# Minibinder mutations against ribosome-binding factor A

The target was ribosome-binding factor A from Clostridia bacterium.

Target sequence: MPNIDRVNSELQKHISEIIMHELRDPRLCGILTVIEVRTTNDLSYARVHVSYYGDEDKRKAVFDALKSSVNYIRRLLKTRVLLRNIPTLQIVEDTSAEYSVRISKIIDEATKNLKDDENI

Starting binder: SSFMSRLFERVMDYIRRKDYSRAVQLLLENRDYLDRNRGEVREAFEEIKSRYRSPSRKEAFDIILEEFMRNENPLENIHLIVGFLKRILQ

This is the structural model for those sequences.
């Protein structure tokens, strides 16, 4: 029996890489973060908790795109992780629209007077 | 020099490469350290801020740092940091 904590950690790492670098759906935007993965002990199912920071008007389309990609993500996982069974993935939104809007608004207010000519 | 300073340099390198997922992941892996060492976060932010001449950029750092210090939610703070640095480094 694989250690379920190790399974969750491996899945989190590889799913994160796939979401950021391997998905080509044009609806995907913003910053998507895999916060945690909770896999059943029999490796049948995994809940993938994902947070979104970006335009809230696009949140629904982003998660629809992500959810439509779960079979593709699972297929890629089969070649990247050494598990007896790659679980069926369920995407779960981990953050609320209110949270993402609040963070974005704070950043917008802080940077509203930013000068474009300054370099690091 | 410090671990926190090196952590922020790595985070900024990922952001410059537009690899925001790895920037967030790096901070998330160190969230307990960030939470326990908020004074070191302030120092790292002040050092990065010192690289800019613009008063509006310096003020932006002050505003974001004040929110970081007020906010007790580590995930919210990680997104605040990455979102802000994404804006400032672009």
């Amino acid at each position: 029996m694989p250690n379920i904590d190790r399974v969750n950690s491996e899945l989190q790492k590889h799913i994160s890489e796939i979401i950021m670098h391997e998905l080509r759906d044009p609806r995907l935007c913003g910053i998507l973060t895999v916060i945690e993965v909770r896999t059943t002990n029999d490796l049948s199912y995994a809940r993938v908790h994902v947070s979104y920071y970006g335009d809230e008007d696009k949140r629904k389309a982003v998660f629809d795109a992500l959810k439509s990609s779960v079979n593709y993500i699972r297929r890629l996982l089969k070649t990247r992780v050494l598990l007896r069974n790659i679980p069926t993935l369920q995407i779960v939104e981990d953050t609320s629209a209110e949270y993402s809007v609040r963070i974005s608004k704070i950043i917008d207010e802080a940077t509203k007077n930013l000068k474009d000519d300054e370099n690091i | 020099s410090s671990f926190m300073s090196r952590l922020f340099e790595r985070v900024m390198d990922y952001i410059r490469r537009k690899d925001y997922s790895r920037a967030v992941q790096l901070l998330l892996e160190n969230r307990d350290y960030l939470d326990r060492n908020r004074g070191e976060v302030r120092e790292a932010f002040e050092e990065i801020k010192s690289r800019y001449r613009s008063p509006s950029r310096k003020e932006a750092f002050d505003i974001i740092l004040e929110e970081f210090m007020r906010n007790e939610n580590p995930l919210e703070n990680i997104h605040l940091i990455v979102g802000f640095l994404k804006r400032i480094l672009q």

All structures and changes in binding were computed by a predictive model rather than measured.

## Step 1: R57K, I64M, E76D

R57K, I64M and E76D made the modelled interaction weaker, so the starting design remained the parent. Binder Lys57 lacked arginine's salt bridge to target Glu118, and Met64 lost the packing against target Ile107. The shorter Asp76 kept its salt bridge to target Arg102 and also touched Ile103.

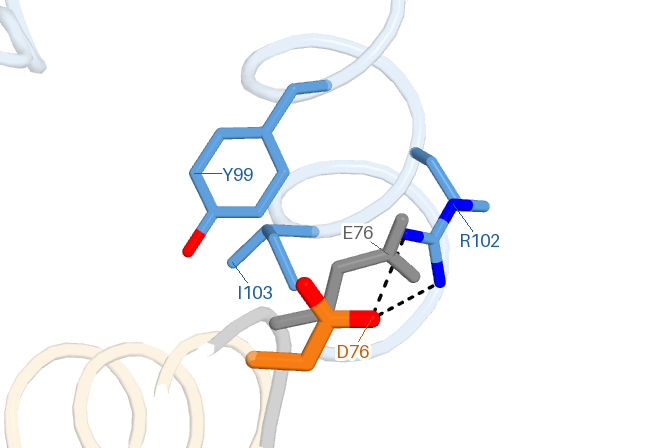
E76D with the old side chain in gray, the new one in orange, and target Tyr99, Arg102 and Ile103 in blue. Each close-up shows one of several predicted models, with close polar atoms joined by dashes; only those that persist from model to model count as bonds in the text.

## Step 2: S54N, I64K, H79Q

S54N, I64K and H79Q gave a far poorer predicted binder, which the model could not place reliably. The parent's Ile64 lay against target Ile107 and Ala110, probably a poor setting for a charge. Its His79 had hydrogen-bonded to target Thr33, Ser51 and Tyr99.

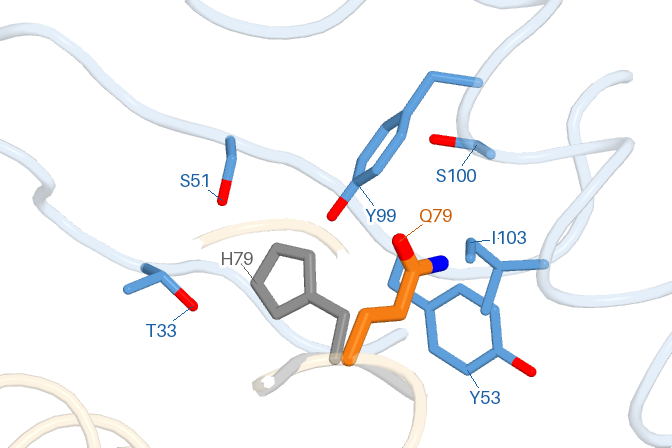
H79Q, laid onto the parent's pose, near target Thr33, Ser51 and Tyr99.

## Step 3: R31K, S56A, H79F

With R31K, S56A and H79F, predicted binding was essentially unchanged, and the parent was kept. Binder Phe79 gave up histidine's hydrogen bonds but packed against target Tyr53 as well as Tyr99, suggesting that nonpolar contact could stand in for them. Ala56 still touched target Asn113, and binder Lys31 had no lasting partner.

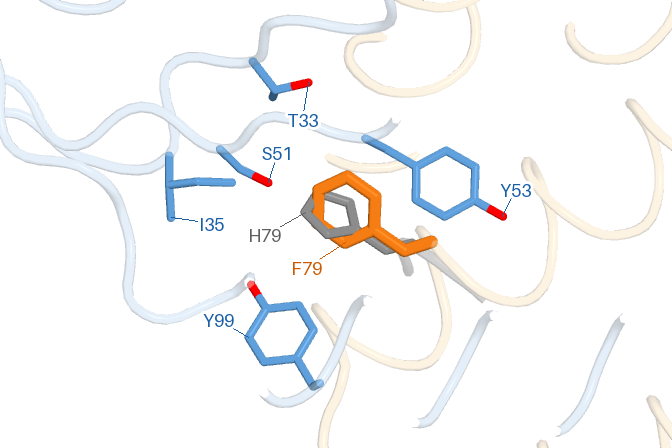
H79F beside target Ser51, Tyr53 and Tyr99.

## Step 4: S54K, A60Y, G83Y

S54K, A60Y and G83Y were predicted to impair binding severely. No dependable complex emerged. The binder's small Ala60 had rested on target Ala110, and Gly83 had grazed target Tyr53 and Ile107, so tyrosine may have been too bulky at either site.

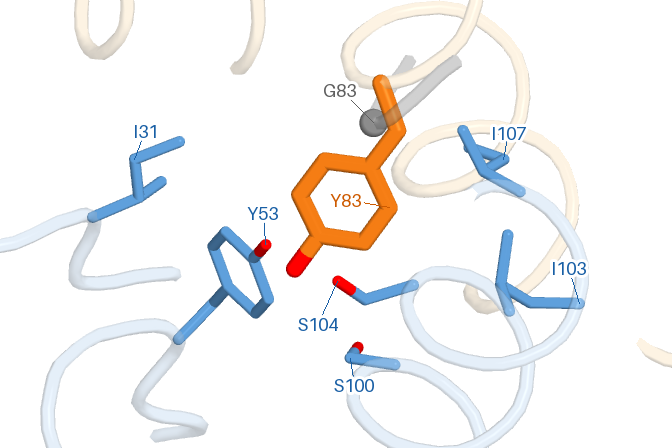
G83Y among target Tyr53, Ile103 and Ile107.

## Step 5: L28V, R57K, G83L

The modelled interaction got stronger with L28V, R57K and G83L, and this variant became the parent. Binder Val28 packed against target Ile35, and Leu83 against target Tyr53, where their predecessors had made only glancing contact. Binder Ser21 and Gln25 also gained hydrogen bonds to the backbone of target Leu32 and Val34. These gains apparently outweighed losses such as the salt bridge from position 57 to target Glu118.

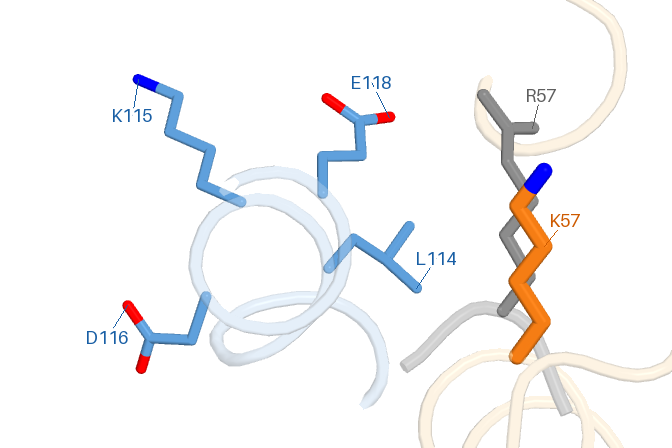
R57K near target Leu114 and Glu118.

## Step 6: A60F, L83Q, R87N

A60F, L83Q and R87N were expected to reduce affinity sharply, and the binder's placement became uncertain. The parent's Arg87 had paired with target Asp108 and lain along Ile107 and Thr111, a role that short, neutral asparagine was unlikely to fill. Crowding at binder position 60 or the loss of Leu83 could also have contributed.

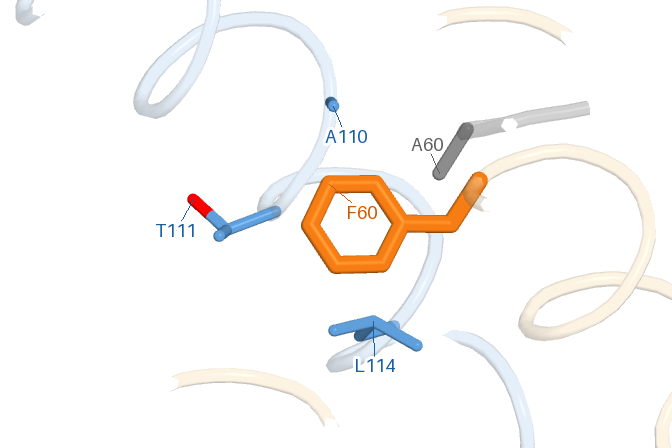
A60F beside target Ala110, Thr111 and Leu114.

## Step 7: S21G, L80Q, R87Y

By the model, S21G, L80Q and R87Y left the design much less likely to bind. With no trustworthy pose, the cause could only be inferred. Binder Gln80 put a polar group where leucine had met target Ile107, Tyr87 could not form a salt bridge, and Gly21 may have loosened its helix.

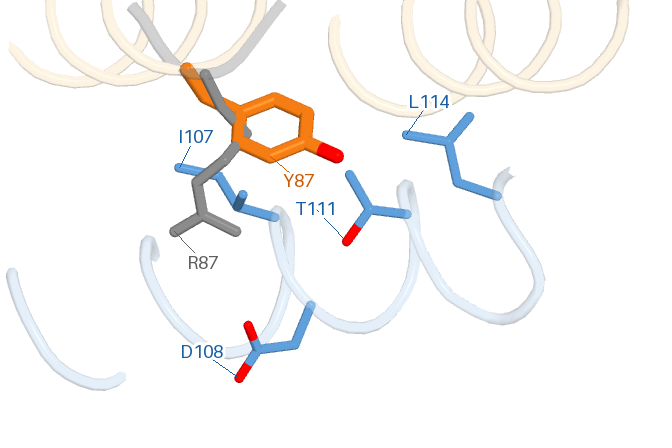
R87Y near target Ile107, Asp108 and Thr111.

## Step 8: V24A, Q25A, L83K

V24A, Q25A and L83K produced a poorer predicted binder. Shortening binder Val24 and Gln25 removed their packing against target Thr33 and Ser16, along with the hydrogen bond to the Val34 backbone. Binder Lys83 reached target Ser104 and Ile107 but no longer rested on Tyr53.

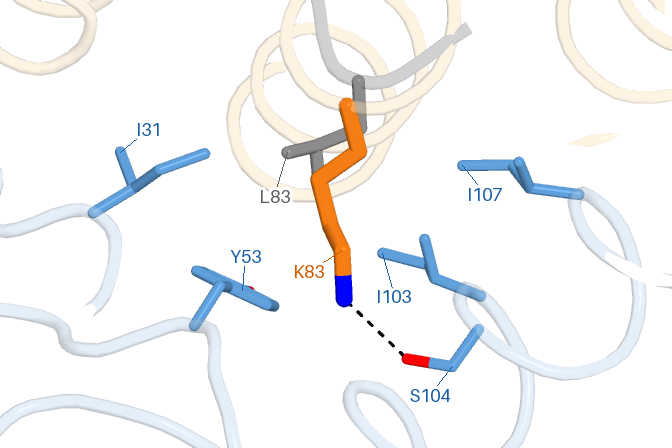
L83K among target Tyr53, Ser104 and Ile107.

## Step 9: S21F, S56A, L83P

S21F, S56A and L83P weakened the modelled interaction. All the new side chains packed against the target, but the binder's hydrogen bonds to the backbone of target Leu32 and Val34 disappeared, as did the salt bridge from Arg22 to target Glu17. Phe21 may have displaced binder helix 2, and Pro83 may have strained helix 5.

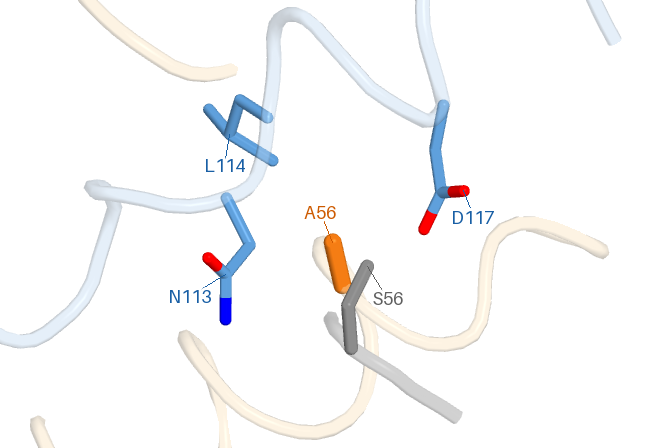
S56A beside target Asn113, Leu114 and Asp117.

## Step 10: I64N, H79Q, L83Y

Predicted binding fell steeply with I64N, H79Q and L83Y, and no convincing pose was found. Each echoed step 2 or 4: a polar replacement for binder Ile64, glutamine at 79 and tyrosine at 83. Their effects could not be separated.

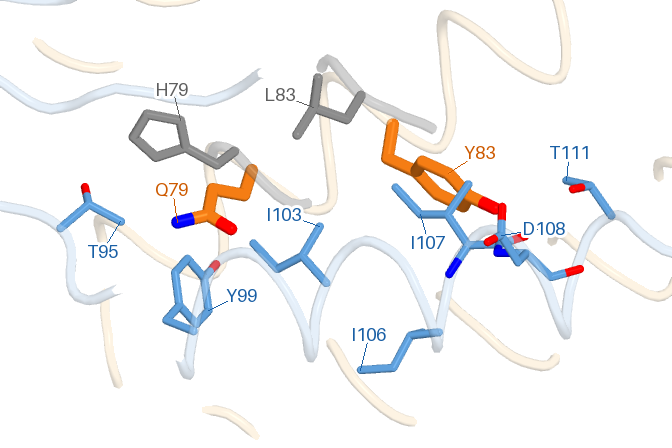
H79Q and L83Y, laid onto the parent's pose, near target Tyr99, Ile103 and Ile107.

## Step 11: D19E, L83S, F84L

D19E, L83S and F84L were expected to reduce affinity. Binder Ser83 touched target Ile107 instead of Tyr53, while Leu84 only brushed the surface where phenylalanine had covered target Ile107 and Thr111. Thinner packing seemed the likely cause, since binder position 19 was peripheral before and after.

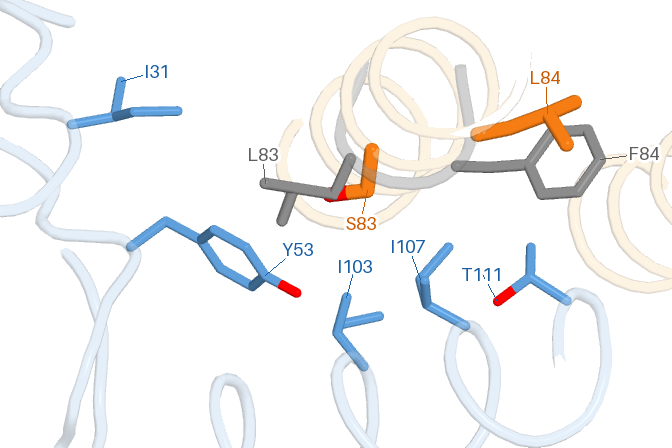
L83S and F84L with target Tyr53, Ile107 and Thr111.

## Step 12: Y20R, K57F, L80S

The variant carrying Y20R, K57F and L80S was a much poorer predicted binder and could not be docked with confidence. The parent's Tyr20 and Leu80 had packed against target Ile31 and Ile107, respectively. Arginine and serine were probably poor partners for these nonpolar side chains.

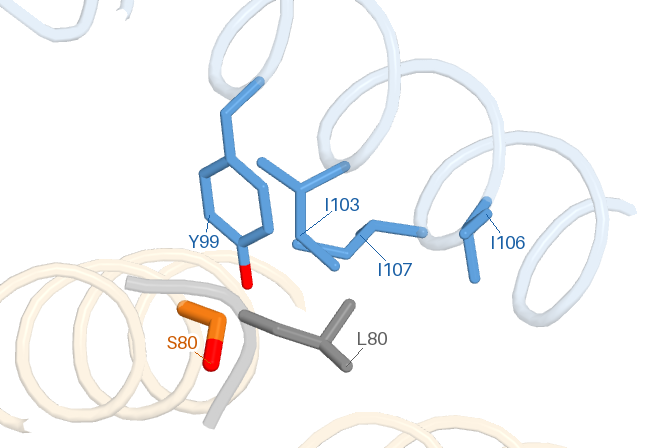
L80S near target Ile103, Ile106 and Ile107.

## Step 13: S21I, S54N, E76M

S21I, S54N and E76M were predicted to impair binding greatly, leaving the pose unresolved. In the parent, Ser21 had hydrogen-bonded to the target's Leu32 backbone and Ser54 to target Asp117, while Glu76 had paired with target Arg102. Losing any of these could have mattered.

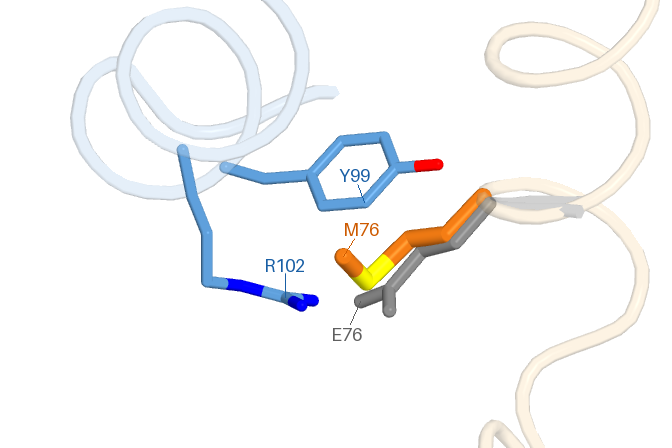
E76M, laid onto the parent's pose, beside target Tyr99 and Arg102.

## Step 14: K57F, E67R, H79D

After K57F, E67R and H79D, the modelled interaction was far weaker. Binder Arg67 replaced the salt bridge to target Arg102 with a potentially repulsive charge. Asp79 hydrogen-bonded to target Tyr53 and Tyr99, though burying its charge may have been costly. Phe57 still touched target Leu114, while binder helix 2 lost its bonds to the target backbone.

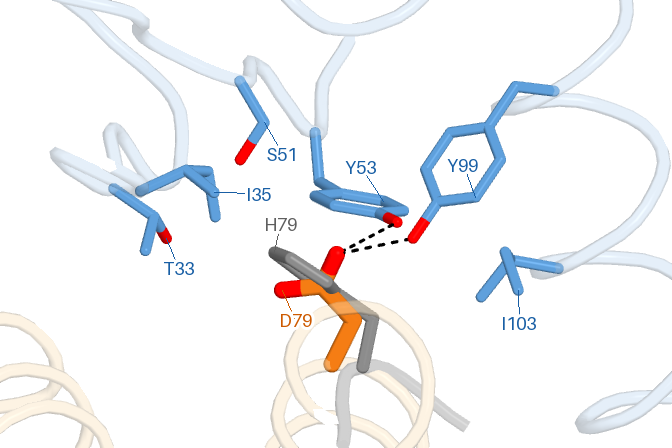
H79D among target Ser51, Tyr53 and Tyr99.

## Step 15: P55E, K57R, R87K

P55E, K57R and R87K left expected affinity about the same, and the parent stayed. Binder Lys87 retained the packing and the salt bridge to target Asp108, suggesting that arginine's hydrogen bond to target Thr111 was dispensable. Arg57 still met target Leu114, and binder Glu55 made no steady contact.

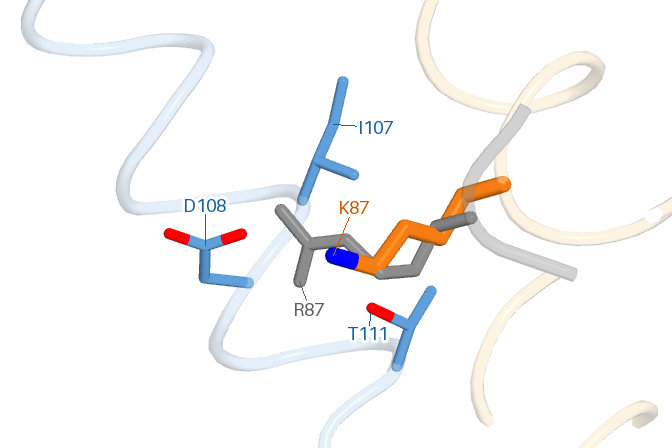
R87K beside target Ile107, Asp108 and Thr111.

## Step 16: E29F, H79L, I81V

E29F, H79L and I81V gave a far better predicted binder, which became the parent. Binder Phe29 packed against target Gln12, where glutamate had made no steady contact. Leu79 gave up the hydrogen bond to target Ser51 and packed against both Tyr53 and Tyr99. Binder Gln25 and Val28 also extended their packing, while Val81 stayed off the interface. Broader nonpolar contact probably helped, although no mutation was tested alone.

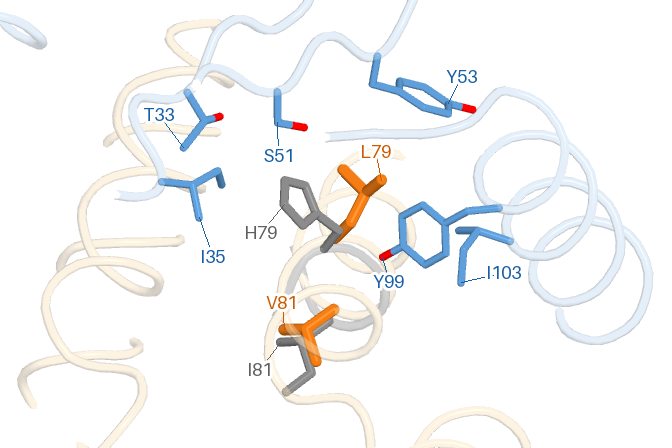
H79L and I81V with target Ser51, Tyr53 and Tyr99.

## Step 17: L79F, L83G, R87K

L79F, L83G and R87K were expected to reduce affinity markedly. Binder Phe79 kept target Tyr53 but lost Tyr99, and Gly83 gave up leucine's packing against target Tyr53 and Ile107. Binder Lys87 held its salt bridge, as in step 15, so losing the leucines was the likelier cause.

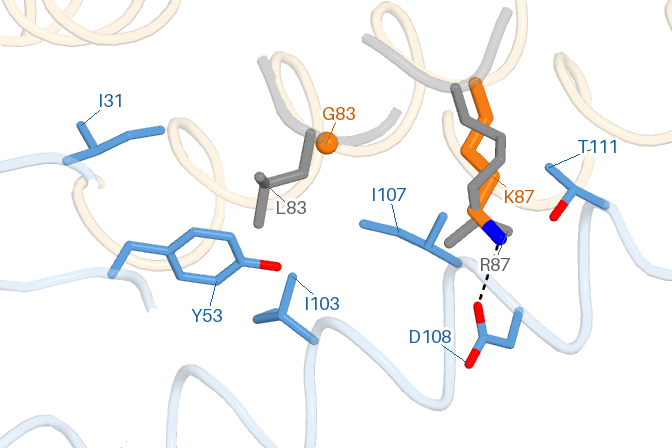
R87K and L83G near target Tyr53, Ile107 and Asp108.

## Step 18: F29L, L79I, R87L

The model judged the F29L, L79I and R87L variant far less likely to bind and gave it no reliable pose. Binder Leu87 could not pair with target Asp108, a plausible cause given steps 6 and 7. The altered shapes at binder positions 29 and 79 may have added to the loss.

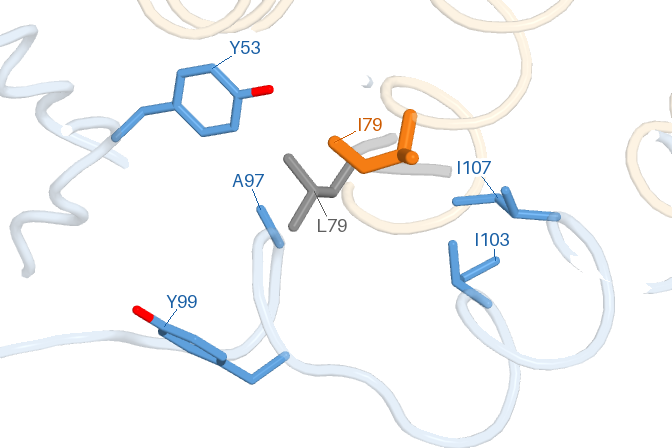
L79I among target Tyr53, Tyr99 and Ile103.

## Final design

The best design came from step 16 and carried L28V, E29F, R57K, H79L, I81V and G83L. It was a far better predicted binder than the start, with a confidently modelled interface.

Final sequence: SSFMSRLFERVMDYIRRKDYSRAVQLLVFNRDYLDRNRGEVREAFEEIKSRYRSPSKKEAFDIILEEFMRNENPLENILLVVLFLKRILQ

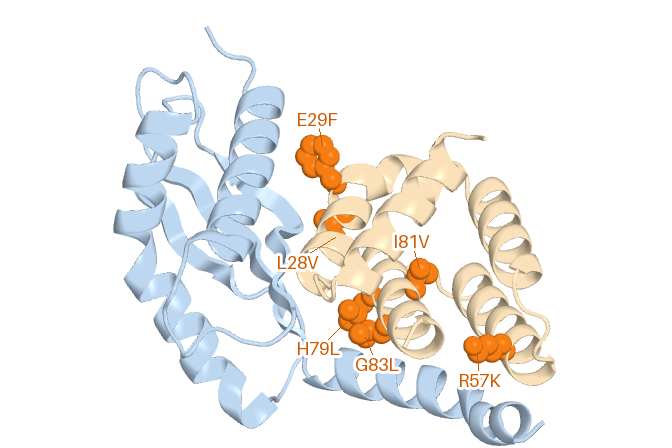
The final complex, with the target pale blue, the binder pale orange and the side chains that differ from the start as orange spheres.

## What this target wants

The predictions favored a nonpolar core: binder Leu79 and Leu83 against target Tyr53 and its neighbors, with Ala60, Ile64, Leu80 and Phe84 along the target helix from Ile103 to Thr111. On binder helix 2, they favored Val24 and Val28 against the target strand around Thr33, Ser21 and Gln25 bonding to its backbone, and Phe29 against target Gln12. Matching charges flanked the core, with binder Glu67 and Glu76 facing target Arg102, and arginine or lysine at 87 facing target Asp108.

The predictions disfavored aromatic bulk at binder position 60, polar residues at 64 or 80, glutamine or aspartate at 79, replacement of Leu83, a positive charge at 67 and a neutral residue at 87. Because mutations always came in groups, each of these preferences remained an inference.